# Reading a nanobody interface on a DUF1127 protein

The surface this nanobody covers is mostly helical, with a mix of charged and nonpolar side chains and a few loop residues. It belongs to the target, a DUF1127 domain-containing protein from Roseobacteraceae.

Target sequence: MAYVSETPRVAGGFTPAWFSAMVEAYRIVRIRREAYRRTFNELSAMNDKELADIGLSSLMVRDIARQAAAMAA

Starting nanobody: QVQLVESGGGLVQPGGSLRLSCAASGFTISDYYMTWVRQAPGKGPEWIAVILDGGTVLRTDSTKGRFTISRDNAKNTLYLQMTSLKPEDTALYYCAKIGGSDESTRPRYRGPGTQVTVSS

Every structure and outcome here is a model's prediction, untested by experiment. Residues are numbered sequentially along each chain, not by an antibody scheme. Each variant is made from, and compared with, the working design, meaning the best binder so far.

## Variant 1

Briefly, how does G to H at position 99 affect binding?

Prediction: It impairs it. The binder's G99, in CDR3, only grazes target E42, and with histidine there the binder cannot be placed reliably. A bulky ring may lack room where glycine fits.

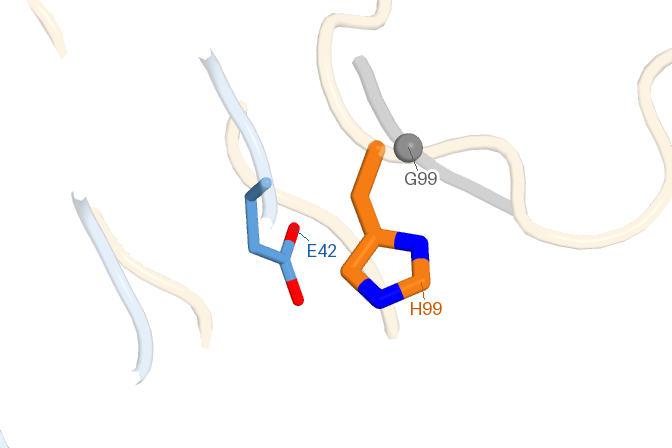
G to H at position 99 near target E42, with the old residue gray, the new one orange and the target's residues blue. Each close-up shows one of several predicted models, with close polar atoms joined by dashes; the discussion ignores those that don't recur across predictions.

## Variant 2

Is binding lost with L to K at position 58?

Prediction: Yes, binding declines. In CDR2, binder L58 rests against target Q67, A68 and M71, whereas the lysine variant has no dependable docking. This patch probably suits a nonpolar side chain better than a charge that must shed water.

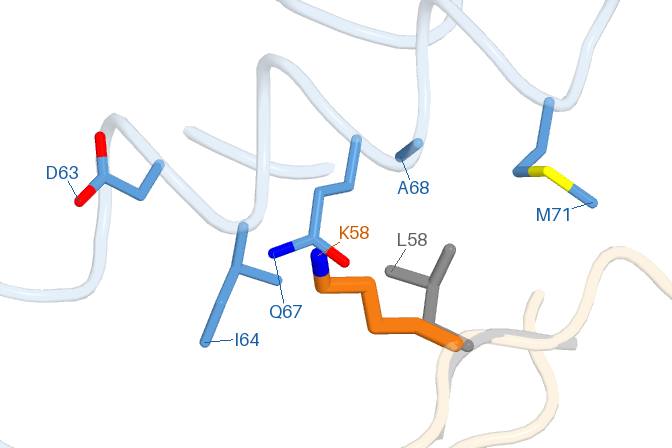
L to K at position 58, overlaid on the earlier pose, with target D63, I64, Q67, A68 and M71.

## Variant 3

Is S to R at position 101, with P to Y at position 107, affinity-enhancing, affinity-reducing or affinity-neutral?

Prediction: Affinity-enhancing, and both CDR3 swaps enter the working design. The contacts do not explain why. Binder position 107 makes no lasting contact before or after, while position 101 goes from none to placing a positive charge near the target's positive R38. Neither swap can be credited alone.

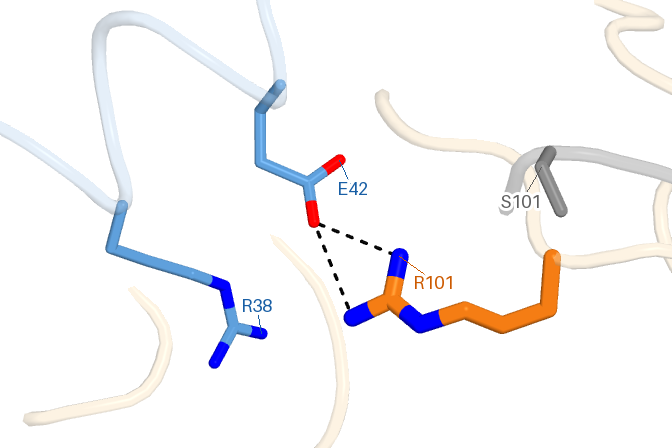
S to R at position 101, with target R38 and E42.

## Variant 4

Is G to D at position 54 a gain-of-affinity swap?

Prediction: No, it reduces affinity. Binder G54 in CDR2 has no regular partner on the target. The aspartate brushes target R38, and binder I98 gains contact with target M46, so the contacts leave the loss unexplained. Perhaps the loop needs glycine's backbone freedom.

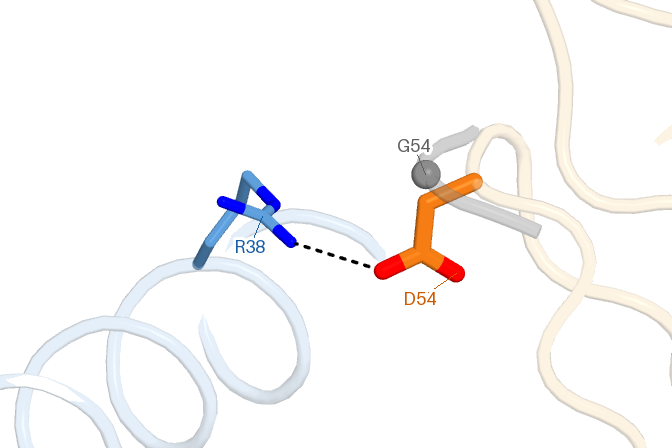
G to D at position 54, with target R38.

## Variant 5

What do Y to D at position 33 and R to Y at position 108 do to affinity?

Prediction: They lower it sharply. In the working design, Y33 in CDR1 hydrogen-bonds to target T39 and lies against T39 and E42, while binder R108 in CDR3 leans on target M46. The variant yields no convincing complex. Putting an acid near target E42 could be costly, though the two swaps are not separated.

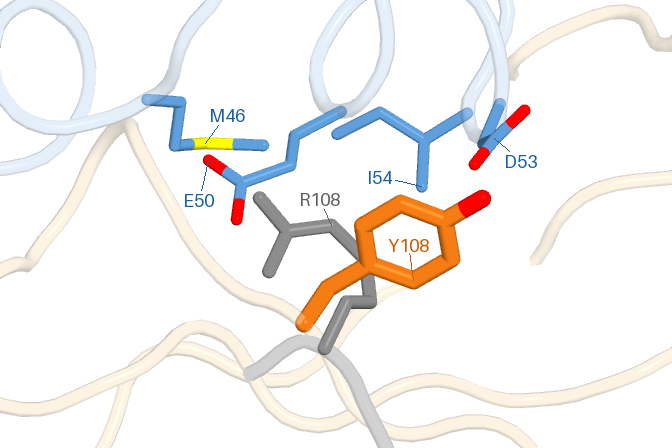
R to Y at position 108, overlaid on the earlier pose, with target M46, E50, D53 and I54.

## Variant 6

Statement: D to Q at position 53, with R to D at position 101, would impair recognition of the target. True?

Prediction: True, recognition would be impaired. Binder D53 in CDR2 forms a salt bridge with target R38, and neutral glutamine offers only a hydrogen bond and packing. Binder D101 removes the like-charge pairing with that arginine. Elsewhere, binder L52 gains target A68, and binder Y33 loses target E42. The missing salt bridge plausibly outweighs the gains.

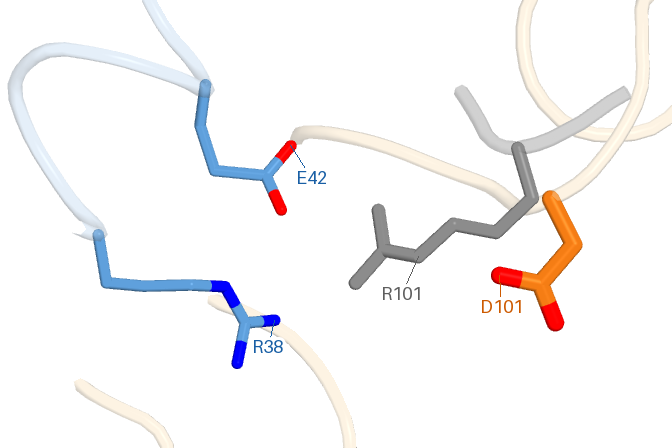
R to D at position 101, with target R38 and E42.

## Variant 7

In short, what does R to L at position 108 mean for binding?

Prediction: It improves it greatly, and the working design takes on L108. Where the arginine meets only target M46, leucine nestles among M46, E50 and I54. Binder I98 also reaches target M46, and binder Y107 now hydrogen-bonds to target E42 and touches A45, although binder Y33 loses its bond to the target's T39 backbone. A compact nonpolar side chain seems to let CDR3 settle against this largely hydrophobic patch.

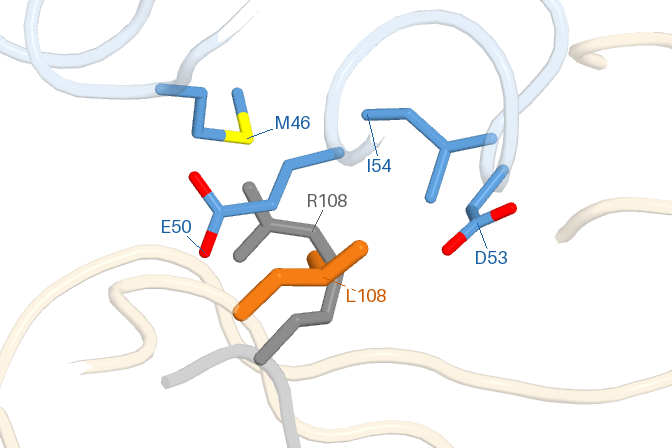
R to L at position 108, with target M46, E50, D53 and I54.

## Variant 8

Is binding lost with D to S at both positions 31 and 53?

Prediction: Yes, binding declines steeply. Binder position 31 in CDR1, previously unengaged, gains a backbone hydrogen bond to target R38, while position 53 trades its salt bridge with that arginine for a hydrogen bond. Binder Y33 regains its bond to the target's T39 backbone. These bonds apparently cannot replace the negative charge removed near target R38.

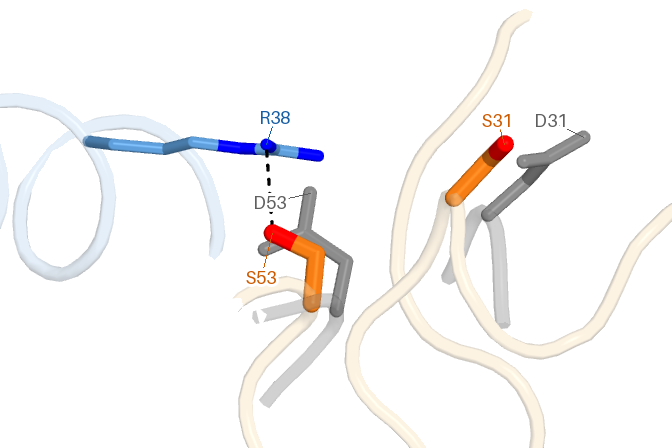
D to S at positions 31 and 53, with target R38.

## Variant 9

How would you categorise D to S at position 31 with L to G at position 108: affinity-enhancing, affinity-reducing or affinity-neutral?

Prediction: Strongly affinity-reducing. Binder S31 comes to skim target R38, and G108 gives up the leucine's hold on target M46, E50 and I54. Binder I98 loses target M46, and binder Y107 loses its hydrogen bonds to target E42 and E50. Removing the leucine is the likelier cause, as its neighbours loosen too.

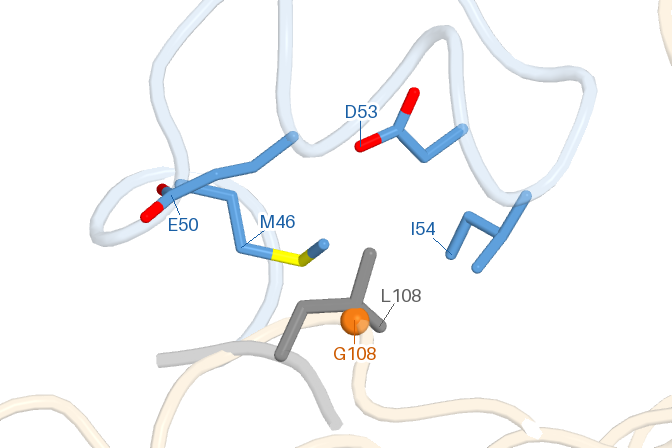
L to G at position 108, with target M46, E50, D53 and I54.

## Variant 10

Is Y to W at position 33, with T to S at position 35, a gain-of-affinity pair?

Prediction: No, it reduces affinity severely. In CDR1, binder Y33 hydrogen-bonds to target T39 and presses on T39 and E42, while binder T35 just reaches target I54. The variant's placement is uncertain. Tryptophan is larger and lacks tyrosine's hydroxyl, which may spoil the fit, but the serine could contribute.

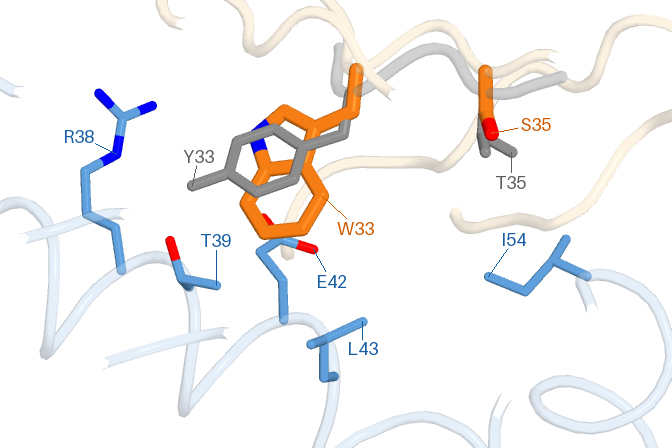
Y to W at position 33 and T to S at position 35, with target R38, T39, E42, L43 and I54.

## Variant 11

What happens to affinity with Y to H at position 33 and G to S at position 99?

Prediction: It falls a long way. Both original binder residues border target E42, with Y33 also bonding to target T39, and no trustworthy arrangement emerges after the swaps. Histidine may not match tyrosine's reach, and serine may crowd the space glycine leaves.

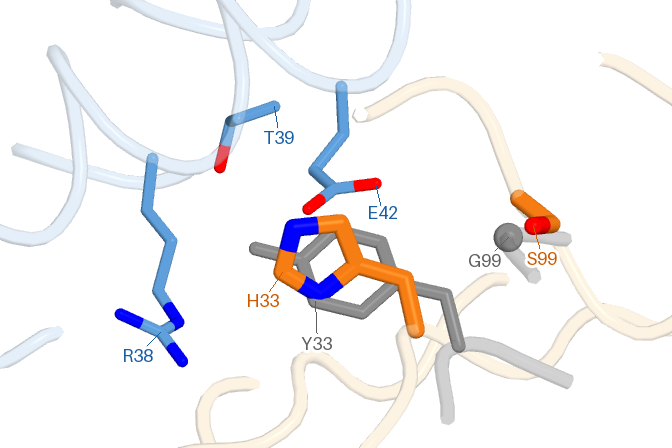
Y to H at position 33 and G to S at position 99, with target R38, T39 and E42.

## Variant 12

Statement: R to G at position 106, with Y to W at position 107, would impair recognition. True?

Prediction: True, recognition would suffer. Binder position 106 in CDR3 loses its faint contact with target E50. Binder W107 still covers target E42, A45 and M46, but its hydrogen bond to E42 shifts to that residue's backbone, and the backbone bond to E50 disappears. Altered bonding or a floppier loop could be responsible.

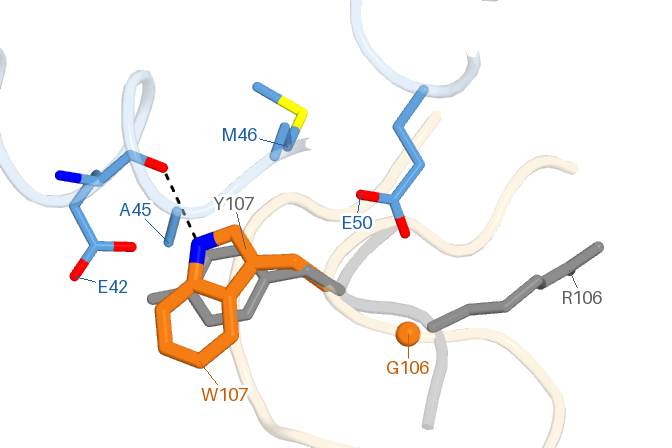
R to G at position 106 and Y to W at position 107, with target E42, A45, M46 and E50.

## Variant 13

Briefly, how do D to Q at position 53 and I to Y at position 98 affect binding?

Prediction: They impair it badly. Binder D53 pairs with target R38, and binder I98 in CDR3 tucks against target L43 and M46. The variant finds no clear binding position. Lost charge, an oversized ring in a nonpolar niche, or both may account for this.

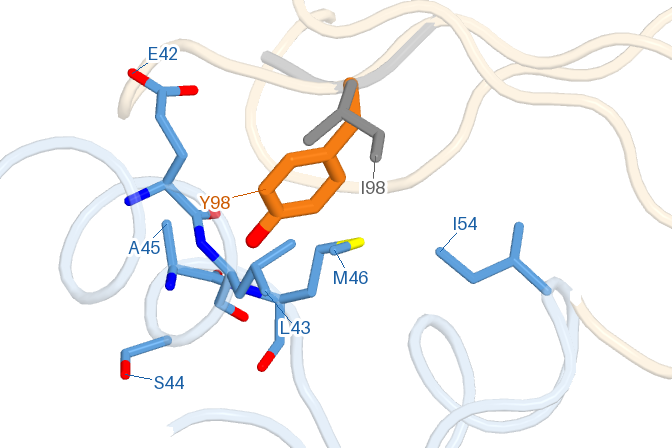
I to Y at position 98, overlaid on the earlier pose, with target residues including L43, M46 and I54.

## Variant 14

Is binding lost with D to S at position 53 alone?

Prediction: Yes, binding drops sharply. The salt bridge to target R38 becomes a hydrogen bond. Binder Y107 loses its backbone bond to target E50, while binder Y33 gains one to the backbone of target T39. This swap suffices for a large predicted loss, which suggests that the charge matters here, as the glutamine variants also imply.

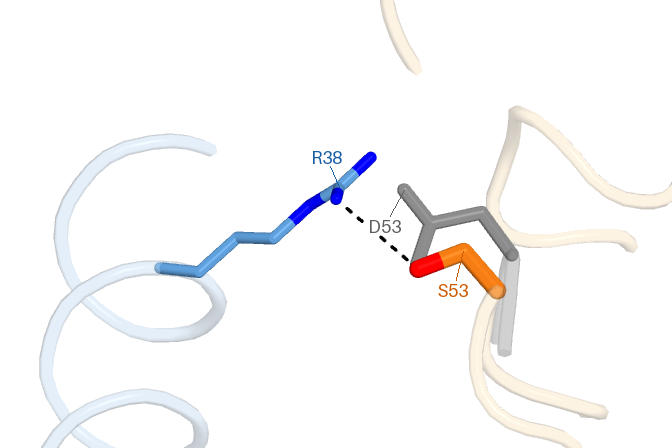
D to S at position 53, with target R38.

## Variant 15

Is L to V at position 58, with R to I at position 59, affinity-enhancing, affinity-reducing or affinity-neutral?

Prediction: Affinity-enhancing, so both CDR2 swaps are carried forward. Binder position 58 moves from target Q67, A68 and M71 to I64 and Q67, and position 59 gives up a glancing contact with Q67. Binder Y33 gains target L43 but loses its hydrogen bond to T39, and framework P45 of the binder gains target I54. Better nonpolar packing may explain the gain, though neither swap is isolated.

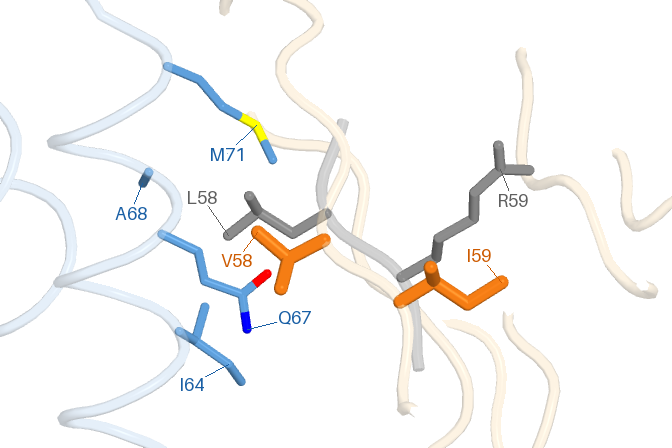
L to V at position 58 and R to I at position 59, with target I64, Q67, A68 and M71.

## Variant 16

Is Y to R at position 107 a gain-of-affinity swap?

Prediction: No, affinity is about unchanged, and the working design keeps Y107. Arginine retains the contact with target A45 and the backbone bond to E50, but loses target E42 and M46. General attraction to this acidic stretch might compensate, although no salt bridge appears.

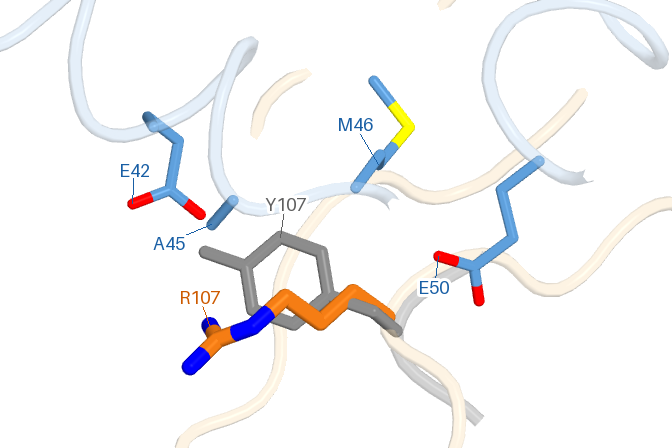
Y to R at position 107, with target E42, A45, M46 and E50.

## What the target wants from a binder

The best design overall is variant 15, carrying V58, I59, R101, Y107 and L108. It is predicted to bind far better than the start, through a confidently modelled interface.

Final nanobody: QVQLVESGGGLVQPGGSLRLSCAASGFTISDYYMTWVRQAPGKGPEWIAVILDGGTVVITDSTKGRFTISRDNAKNTLYLQMTSLKPEDTALYYCAKIGGRDESTRYLYRGPGTQVTVSS

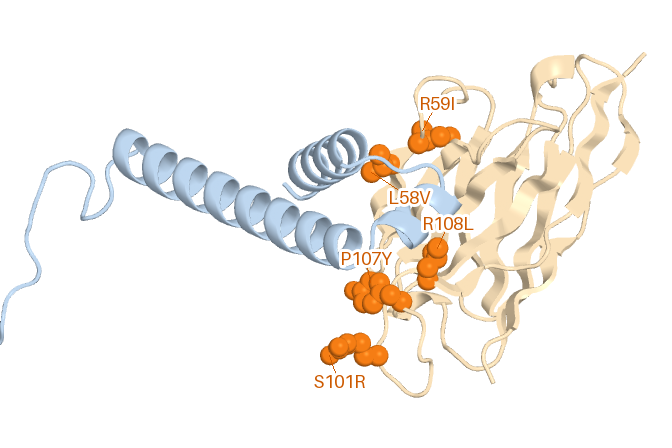
The whole final complex, with the target pale blue, the binder pale orange and side chains that differ from the start as orange spheres.

The predictions favor a nonpolar core, with binder L108 and I98 against target M46 and I54. The binder's framework extends it: V37 and P45 meet target I54, W47 covers target G55, L56, M60 and I64, and Y94 bonds to the backbone of target D53. Along the target's last helical stretch, they favor a compact nonpolar residue at binder position 58 (valine, tested together with I59), with binder T56 against target M71.

Around that core, they favor an acid at binder position 53 facing target R38, and tyrosine at binder position 33 against target T39, E42 and L43, although every replacement of that tyrosine comes with a second swap. Binder position 107 accepts tyrosine or arginine.

The predictions argue against neutralising binder D53, or putting aspartate at binder position 54, lysine at 58 or histidine at 99. On the weaker evidence of paired swaps, they also disfavor tyrosine at binder position 98 and glycine at 108.